Client: The nanobody covers a patch of loops and helix edges, rich in arginine, on a DUF4345 domain-containing protein from Actinomycetes.

Target: MRASTVARLQGVFNIVGGLWPLVHMRSFESVLGPKTDRWLVYTVAGLMVSIGGSQLSAASQETTARHARFVGAGAASTFAAIDVIYVMRRRISRMYLLDALMEAGWLAAWAVSARRSIR

Starting nanobody: QVQLQESGGGSVQAGGSLKLSCAASGRTSSIFRFGWFRQAPGQDREFVATIISAFDTDYADSVKGRFTISRDNAKNTGYLQMNSLKPEDTAVYYCAADNNGDPGSPDDFAYWGQGTQVTVSS

Predicted complex (target, then binder):
């Protein structure tokens, strides 16, 4: 996949995921479990939208899209690690493993993109 | 601190249905998990069901397909719909809950109710 494609697709993913609890917290909690500190959920969601927006802005050209790789891989690795660790510690719903799989997909997509760009 | 109050227990004939409720009060802003346990006279307390969300539930094998656990987050209330009741289901049913961040296994809940009697006659 090209870096611009990965940045665009992950950017949309992050925006949609972030907008979910910002727009309708009740449905978010109904699927992923109730949250003690909703203000932290809102904070993370706002940051997800910001990251996704930056990725979409960078996706217009291949050179700028490569700069989105670090933040994209960093966000994906952070979410995947947190999902696995805290599902294992029984602190969040097992439904978060679905996110962990999707985040691993973004890491793989960035890895494939990087291999194409080494020339 | 969280207080749990069970309701909906009673007597019913075999094959009947009951719905138990567990109302949480006190520091209830986010009960992470509800659970139901039961204890027949002379027996150890037995796991029945737990719920985090509509998509994250667990049931004891003896009740799968007959009991349904649910919750209403707005009311901080857990429910146990018990269908096709059998005399073997006769027990005191206890509601349990924990807060986000409480340590422990699936069987270690921080808060417990006083129990409600369910009696199933043949």
């Amino acid at each position: 996949m090209r870096a611009s494609t990965v940045a665009r697709l992950q950017g949309v993913f992050n925006i949609v995921g972030g907008l979910w609890p910002l727009v309708h917290m009740r449905s978010f909690e109904s699927v992923l479990g109730p949250k003690t500190d909703r203000w932290l959920v809102y904070t993370v969601a706002g940051l997800m939208v910001s990251i996704g927006g930056s990725q979409l802005s960078a996706a217009s050209q291949e050179t700028t899209a490569r700069h989105a790789r670090f933040v994209g891989a960093g966000a994906a690795s952070t979410f995947a690690a947190i999902d696995v660790i805290y599902v294992m510690r029984r602190r969040i719903s097992r439904m978060y493993l679905l996110d962990a799989l999707m985040e691993a997909g973004w890491l793989a997509a960035w890895a494939v993109s990087a291999r194409r760009s080494i020339r | 601190q969280v207080q749990l109050q069970e309701s909906g227990g009673g007597s019913v004939q075999a094959g009947g249905s009951l719905k138990l409720s567990c109302a949480a009060s006190g520091r209830t802003s986010s009960i992470f998990r509800f659970g139901w346990f039961r204890q027949a006279p002379g027996q150890d307390r037995e796991f029945v069901a737990t719920i985090i969300s509509a998509f994250d539930t667990d049931y004891a094998d003896s009740v799968k397909g007959r009991f349904t656990i649910s919750r209403d987050n707005a009311k901080n209330t857990g429910y146990l719909q018990m269908n096709s009741l059998k005399p073997e289901d006769t027990a005191v049913y206890y509601c349990a809950a924990d807060n986000n961040g409480d340590p422990g296994s699936p069987d270690d809940f921080a808060y417990w109710g006083q129990g409600t009697q369910v009696t199933v006659s043949s």

Consultant: Structures and outcomes here are computed, not measured, with each effect inferred by comparing predicted interfaces. Each variant is built on and judged against the incumbent, the best design so far. Numbering is sequential along each chain, not an antibody scheme.

Client: In the binder's CDR3, Gly104 grazes target Arg90 and Pro106 rests against it. What's the likely effect of Gly104Thr with Pro106Val?

Consultant: Likely no real change in binding, so the starting design stays. Neither new residue holds a contact, and binder Ser30 loses its hydrogen bond to target Thr36. Binder Pro103 now leans on Arg90, perhaps compensating.

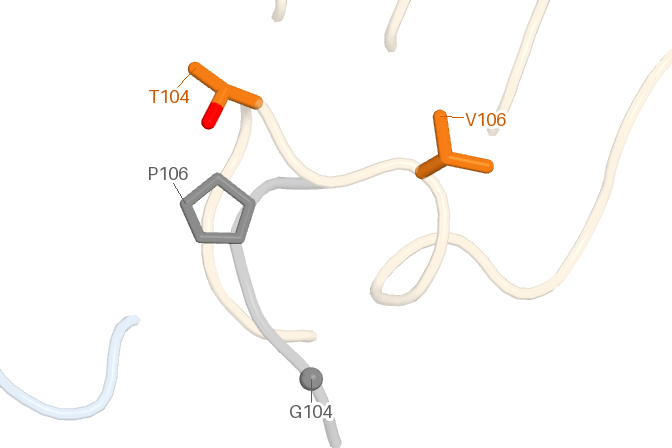
Gly104Thr and Pro106Val, with the old binder overlaid on the new pose, old side chains gray and new ones orange; target residues, blue elsewhere, are too distant to draw. The close-ups each come from a single predicted structure, whose polar contacts are dashed; the text goes by what most predictions agree on, which may be fewer bonds.

Client: Phe32 in CDR1 lies against target Arg91 and Ile92. Is Phe32Tyr, with Gly104Ser near target Arg90, an upgrade over the incumbent?

Consultant: No, it's a predicted downgrade, with no reliable pose. The added hydroxyl may suit that site poorly, though neither replacement is isolated.

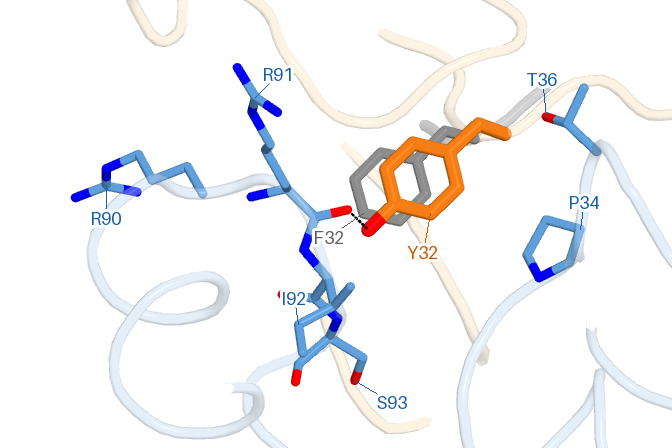
Phe32Tyr with target Pro34, Thr36 and Arg90 through Ser93.

Client: Binder Ser30 touches and hydrogen-bonds to target Thr36, while Ala54 in CDR2 brushes the target's own Ser30. Is Ser30Tyr with Ala54Ile deleterious to binding?

Consultant: No, it is predicted to be advantageous and becomes the incumbent. Tyr30 lies along target Pro34, Lys35 and Thr36, hydrogen-bonding to Pro34's backbone. Ile54 meets target Val31 and forms a backbone-to-backbone hydrogen bond with target Ser30. Both larger side chains plausibly bury more surface.

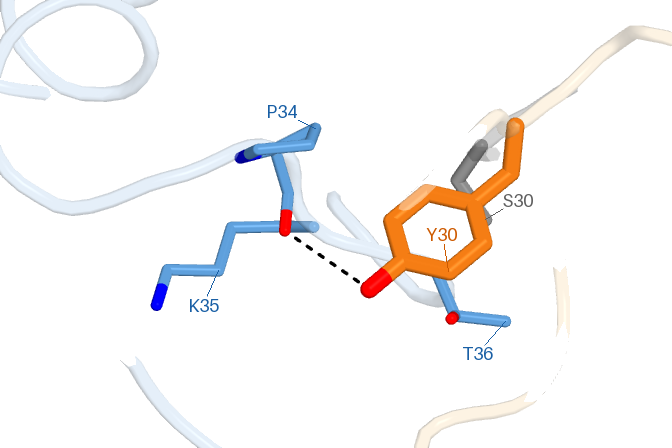
Ser30Tyr with target Pro34, Lys35 and Thr36.

Client: Ile31 in CDR1 skims target Pro34, and Thr57 in CDR2 skims target Arg94. What does Ile31Ser with Thr57Asp do to affinity?

Consultant: It reduces predicted affinity. Both contacts remain marginal, so they don't explain the loss.

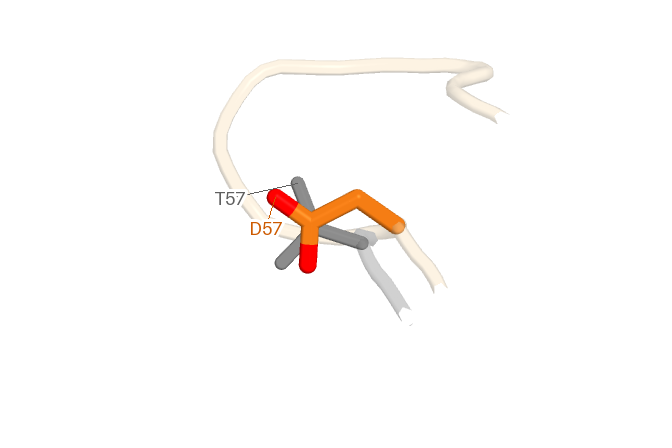
Thr57Asp, with no target residue near enough to draw.

Client: Binder Tyr30 covers target Pro34 through Thr36, and Pro103 just reaches target Arg90. Does Tyr30Arg with Pro103Tyr weaken the interaction?

Consultant: Yes, it weakens the modelled interaction. Tyr103 lies against target Arg90 and Arg91, bonding to Arg90's backbone, and binder Asn100 meets Thr36. Arg30 hydrogen-bonds to target Lys35's backbone but presses against target Arg38, where charge repulsion may outweigh those gains.

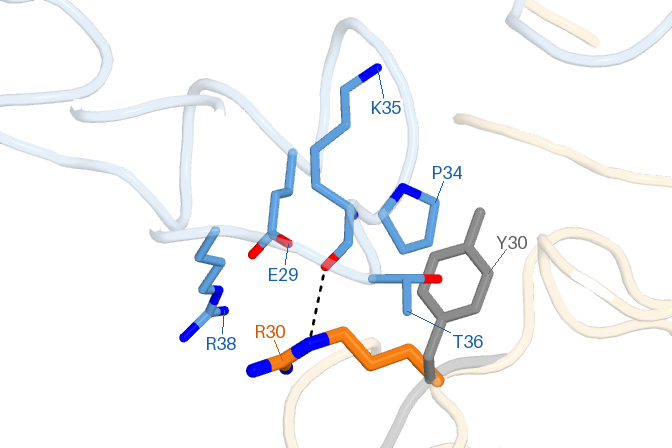
Tyr30Arg with target Glu29, Pro34, Lys35, Thr36 and Arg38.

Client: In CDR3, Asn100 lightly touches target Arg91, as Pro103 does Arg90. What's the likely effect of Asn100Gly with Pro103Tyr?

Consultant: Likely a gain in binding, and both replacements carry forward. Gly100 only grazes target Arg90 and Arg91, and Tyr103 target Arg89, so contacts offer little explanation. The loop may adopt a more favorable shape.

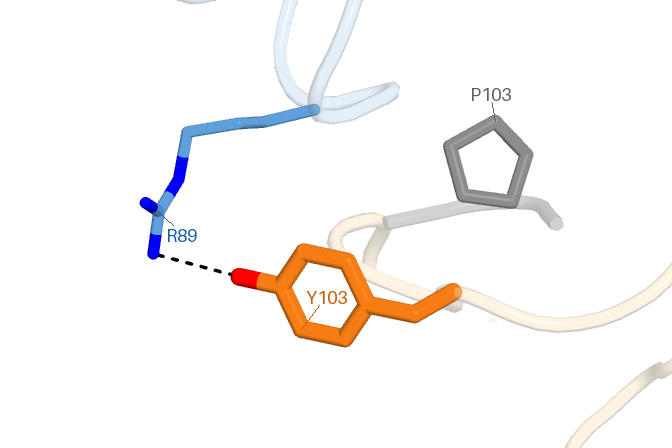
Pro103Tyr with target Arg89, the old binder overlaid on the new pose.

Client: Binder Phe32 now nestles against target Arg90, Arg91 and Ile92, while Pro106 has no consistent partner. Is Phe32Glu with Pro106Met an upgrade?

Consultant: No, it's a large predicted downgrade, without a dependable pose. Despite the nearby arginines, glutamate probably cannot replace the ring's packing, though Met106 may contribute.

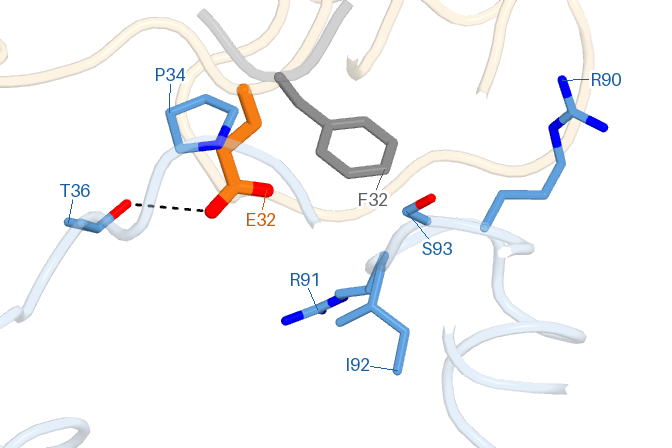
Phe32Glu with target Pro34, Thr36 and Arg90 through Ser93.

Client: Binder Thr57 brushes target Arg94, and Asp102 in CDR3 brushes target Arg89 and Arg90. Is Thr57Ile with Asp102Tyr deleterious?

Consultant: Yes, it is predicted to be deleterious. The same faint contacts persist and don't account for it. Removing a negative charge near arginines is one possible cause.

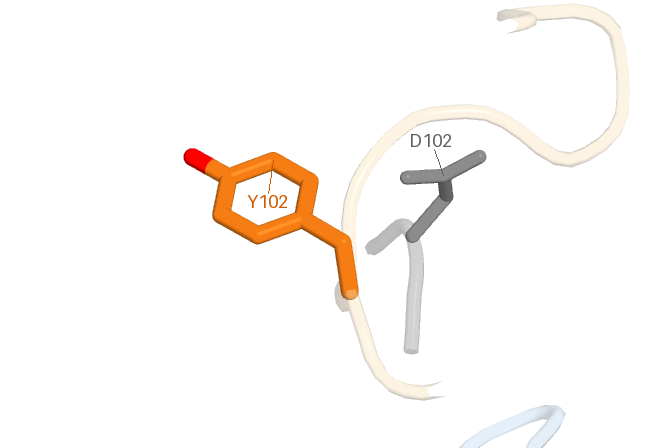
Asp102Tyr, with no target residue near enough to draw.

Client: Ser53 in CDR2 sits against target Val31 and hydrogen-bonds to its backbone; Asn99 in CDR3 makes no lasting contact. What does Ser53Ala with Asn99Arg do to affinity?

Consultant: It raises predicted affinity, making this variant the incumbent. Ala53 only skims target Ser30 through Gly33 and Ser93, and Arg99 finds no regular partner. Binder Pro106 regains target Arg90, while binder Phe55 loses Val31. The binder may settle differently, but the contacts give no clear reason.

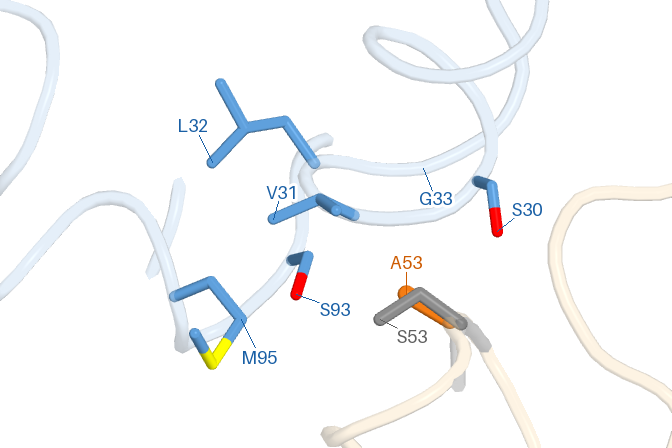
Ser53Ala with target Ser30 through Gly33, Ser93 and Met95.

Client: Binder Ile54 rests on target Ser30 and Val31, keeping its backbone bond. Binder Asp56 hydrogen-bonds to target Ser93 and Arg94's backbone, and lies against Arg94 in a salt bridge. Does Ile54Thr with Asp56Gln weaken the interaction?

Consultant: Yes, it greatly weakens the predicted interaction, and no trustworthy pose emerges. Glutamine lacks the charge and threonine offers less nonpolar surface; either could matter.

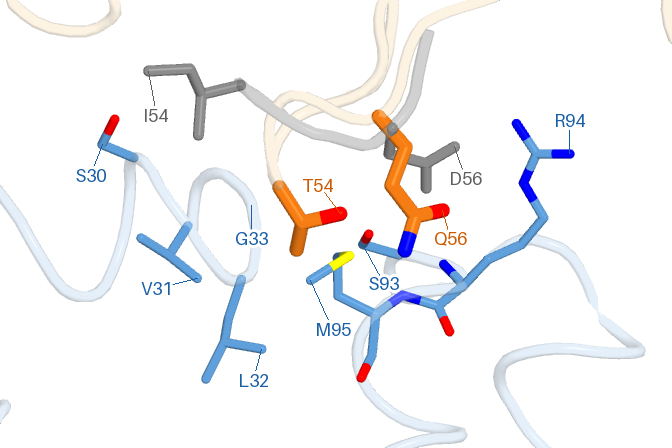
Ile54Thr and Asp56Gln overlaid on the earlier pose, with target Ser30 through Gly33 and Ser93 through Met95.

Client: Binder Phe32 contacts target Arg90, Arg91 and Ile92, and Pro106 also meets Arg90. What's the likely effect of Phe32Tyr with Pro106Leu?

Consultant: Likely a large loss in binding. Tyr32 keeps Arg91 and Ile92, but neither new residue holds Arg90, although binder Tyr103 gains target Arg89. Looser packing around Arg90 may be responsible. Both variants containing Tyr32 fare poorly, which implicates it without isolating it.

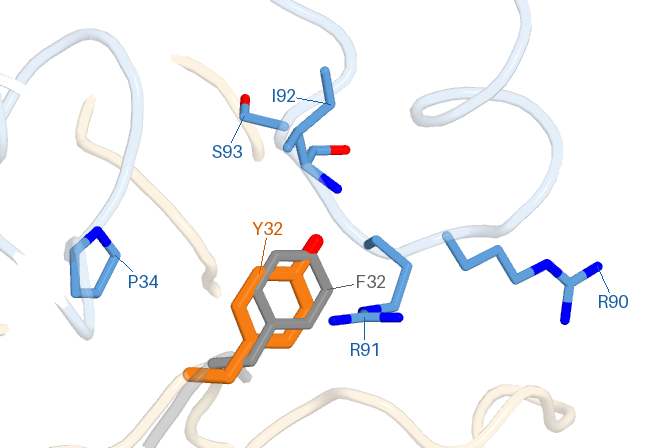
Phe32Tyr with target Pro34 and Arg90 through Ser93.

Client: Ile52 in CDR2 leans on target Ser93, and Gly101 in CDR3 bonds backbone to backbone with target Arg90. Is Ile52Asp with Gly101Glu an upgrade?

Consultant: No, it's a steep predicted downgrade, with the pose unresolved. Aspartate may bury a charge, and glutamate may disfavor a backbone shape that glycine allows.

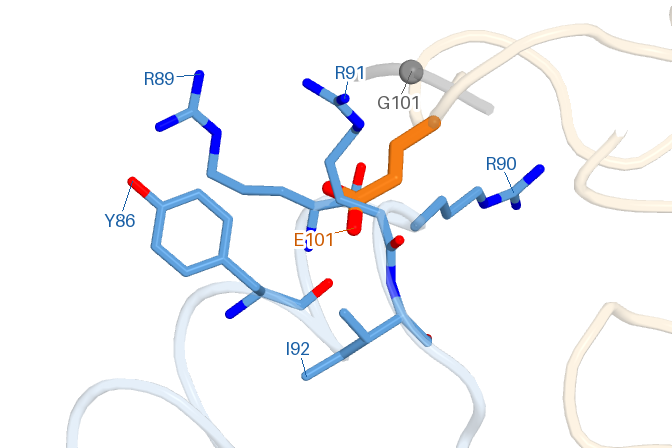
Gly101Glu overlaid on the earlier pose, with target Tyr86 and Arg89 through Ile92.

Client: In CDR2, Asp56 and Asp58 both form salt bridges with target Arg94. Is Asp56Asn with Asp58Lys deleterious?

Consultant: Yes, severely so in the prediction, which yields no convincing pose. Neutralizing one acid and reversing the other's charge probably turns attraction to Arg94 into repulsion.

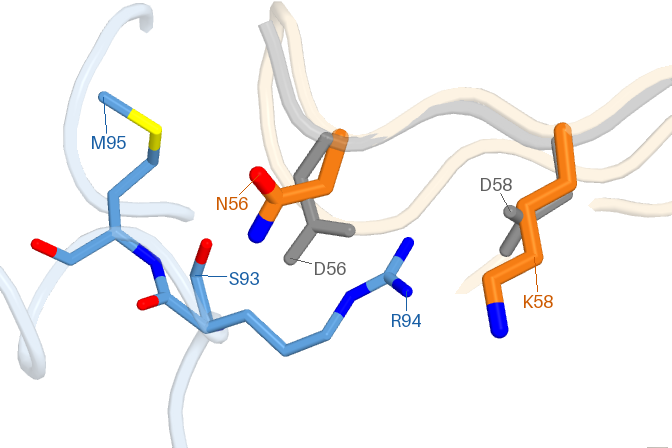
Asp56Asn and Asp58Lys overlaid on the earlier pose, with target Ser93, Arg94 and Met95.

Client: Binder Ile31 grazes target Pro34, and Ser105 in CDR3 hydrogen-bonds through its backbone to target Arg90. What does Ile31Pro with Ser105Lys do to affinity?

Consultant: It reduces expected affinity. Pro31 still grazes Pro34, but Lys105 loses the bond and merely brushes Arg90. Binder Tyr30 slips off target Lys35 and Thr36, and Phe32 off Arg90, which binder Tyr103 picks up. Proline may distort CDR1, and lysine may repel Arg90.

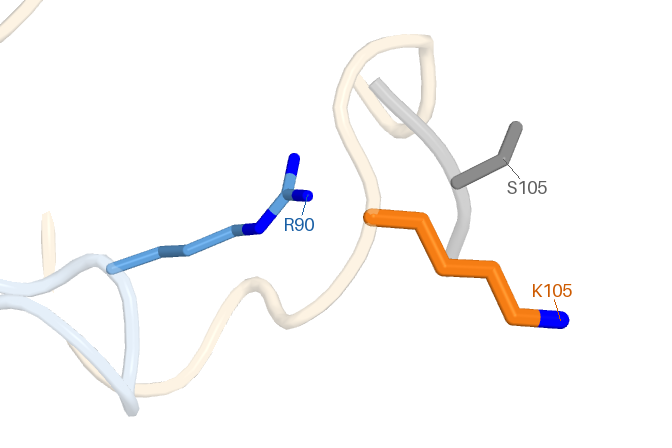
Ser105Lys with target Arg90.

Client: Binder Tyr30 spans target Pro34 through Thr36, and Phe32 spans target Arg90 through Ile92. Does Tyr30Glu with Phe32Asp weaken the interaction?

Consultant: Yes, the modelled interaction is far weaker, with no credible pose. Two acids presumably cannot supply the broad packing of two rings.

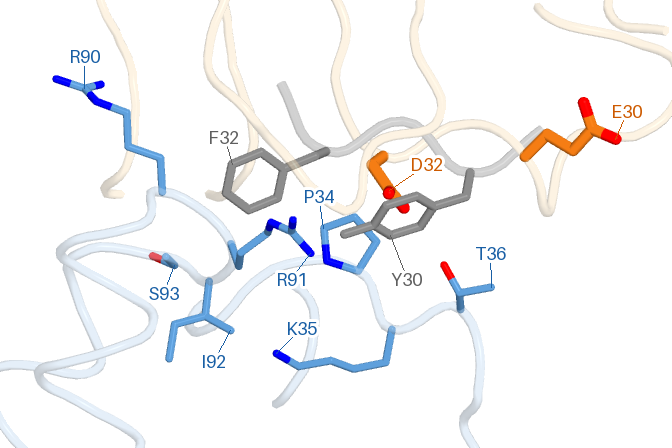
Tyr30Glu and Phe32Asp with target Pro34 through Thr36 and Arg90 through Ser93.

Client: Which design comes out best overall?

Consultant: The one carrying Ser30Tyr, Ser53Ala, Ala54Ile, Asn99Arg, Asn100Gly and Pro103Tyr. It is predicted to bind far better than the start, with a confidently modelled interface.

Final nanobody: QVQLQESGGGSVQAGGSLKLSCAASGRTSYIFRFGWFRQAPGQDREFVATIIAIFDTDYADSVKGRFTISRDNAKNTGYLQMNSLKPEDTAVYYCAADRGGDYGSPDDFAYWGQGTQVTVSS

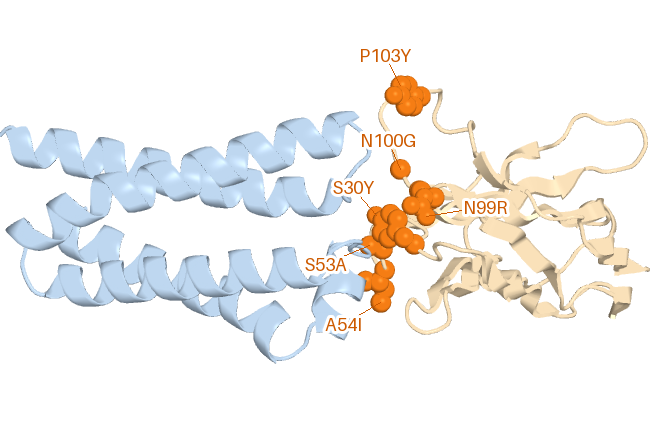
The final complex, target pale blue and binder pale orange, with side chains that differ from the start as orange spheres.

Client: What does this target want from a binder?

Consultant: The predictions favor aromatic rings in CDR1: tyrosine at 30 along target Pro34 through Thr36, and phenylalanine at 32 against target Arg90 through Ile92. In CDR2, they favor aspartates at 56 and 58 for target Arg94, with nonpolar Ile52, Ile54 and Phe55 meeting target Ser93, Val31 and Met95, respectively. Framework Arg71 rests on target Pro34, while CDR3 holds target Arg90 through the backbones of Gly101 and Ser105 and the ring of Pro106.

Because replacements come in pairs, individual preferences remain inferences. Still, the predictions argue against charge at binder position 30, tyrosine at 32, lysine at 105 and loss of the CDR2 aspartates. They also disfavor acids in place of packing residues or Gly101, even on this positively charged surface.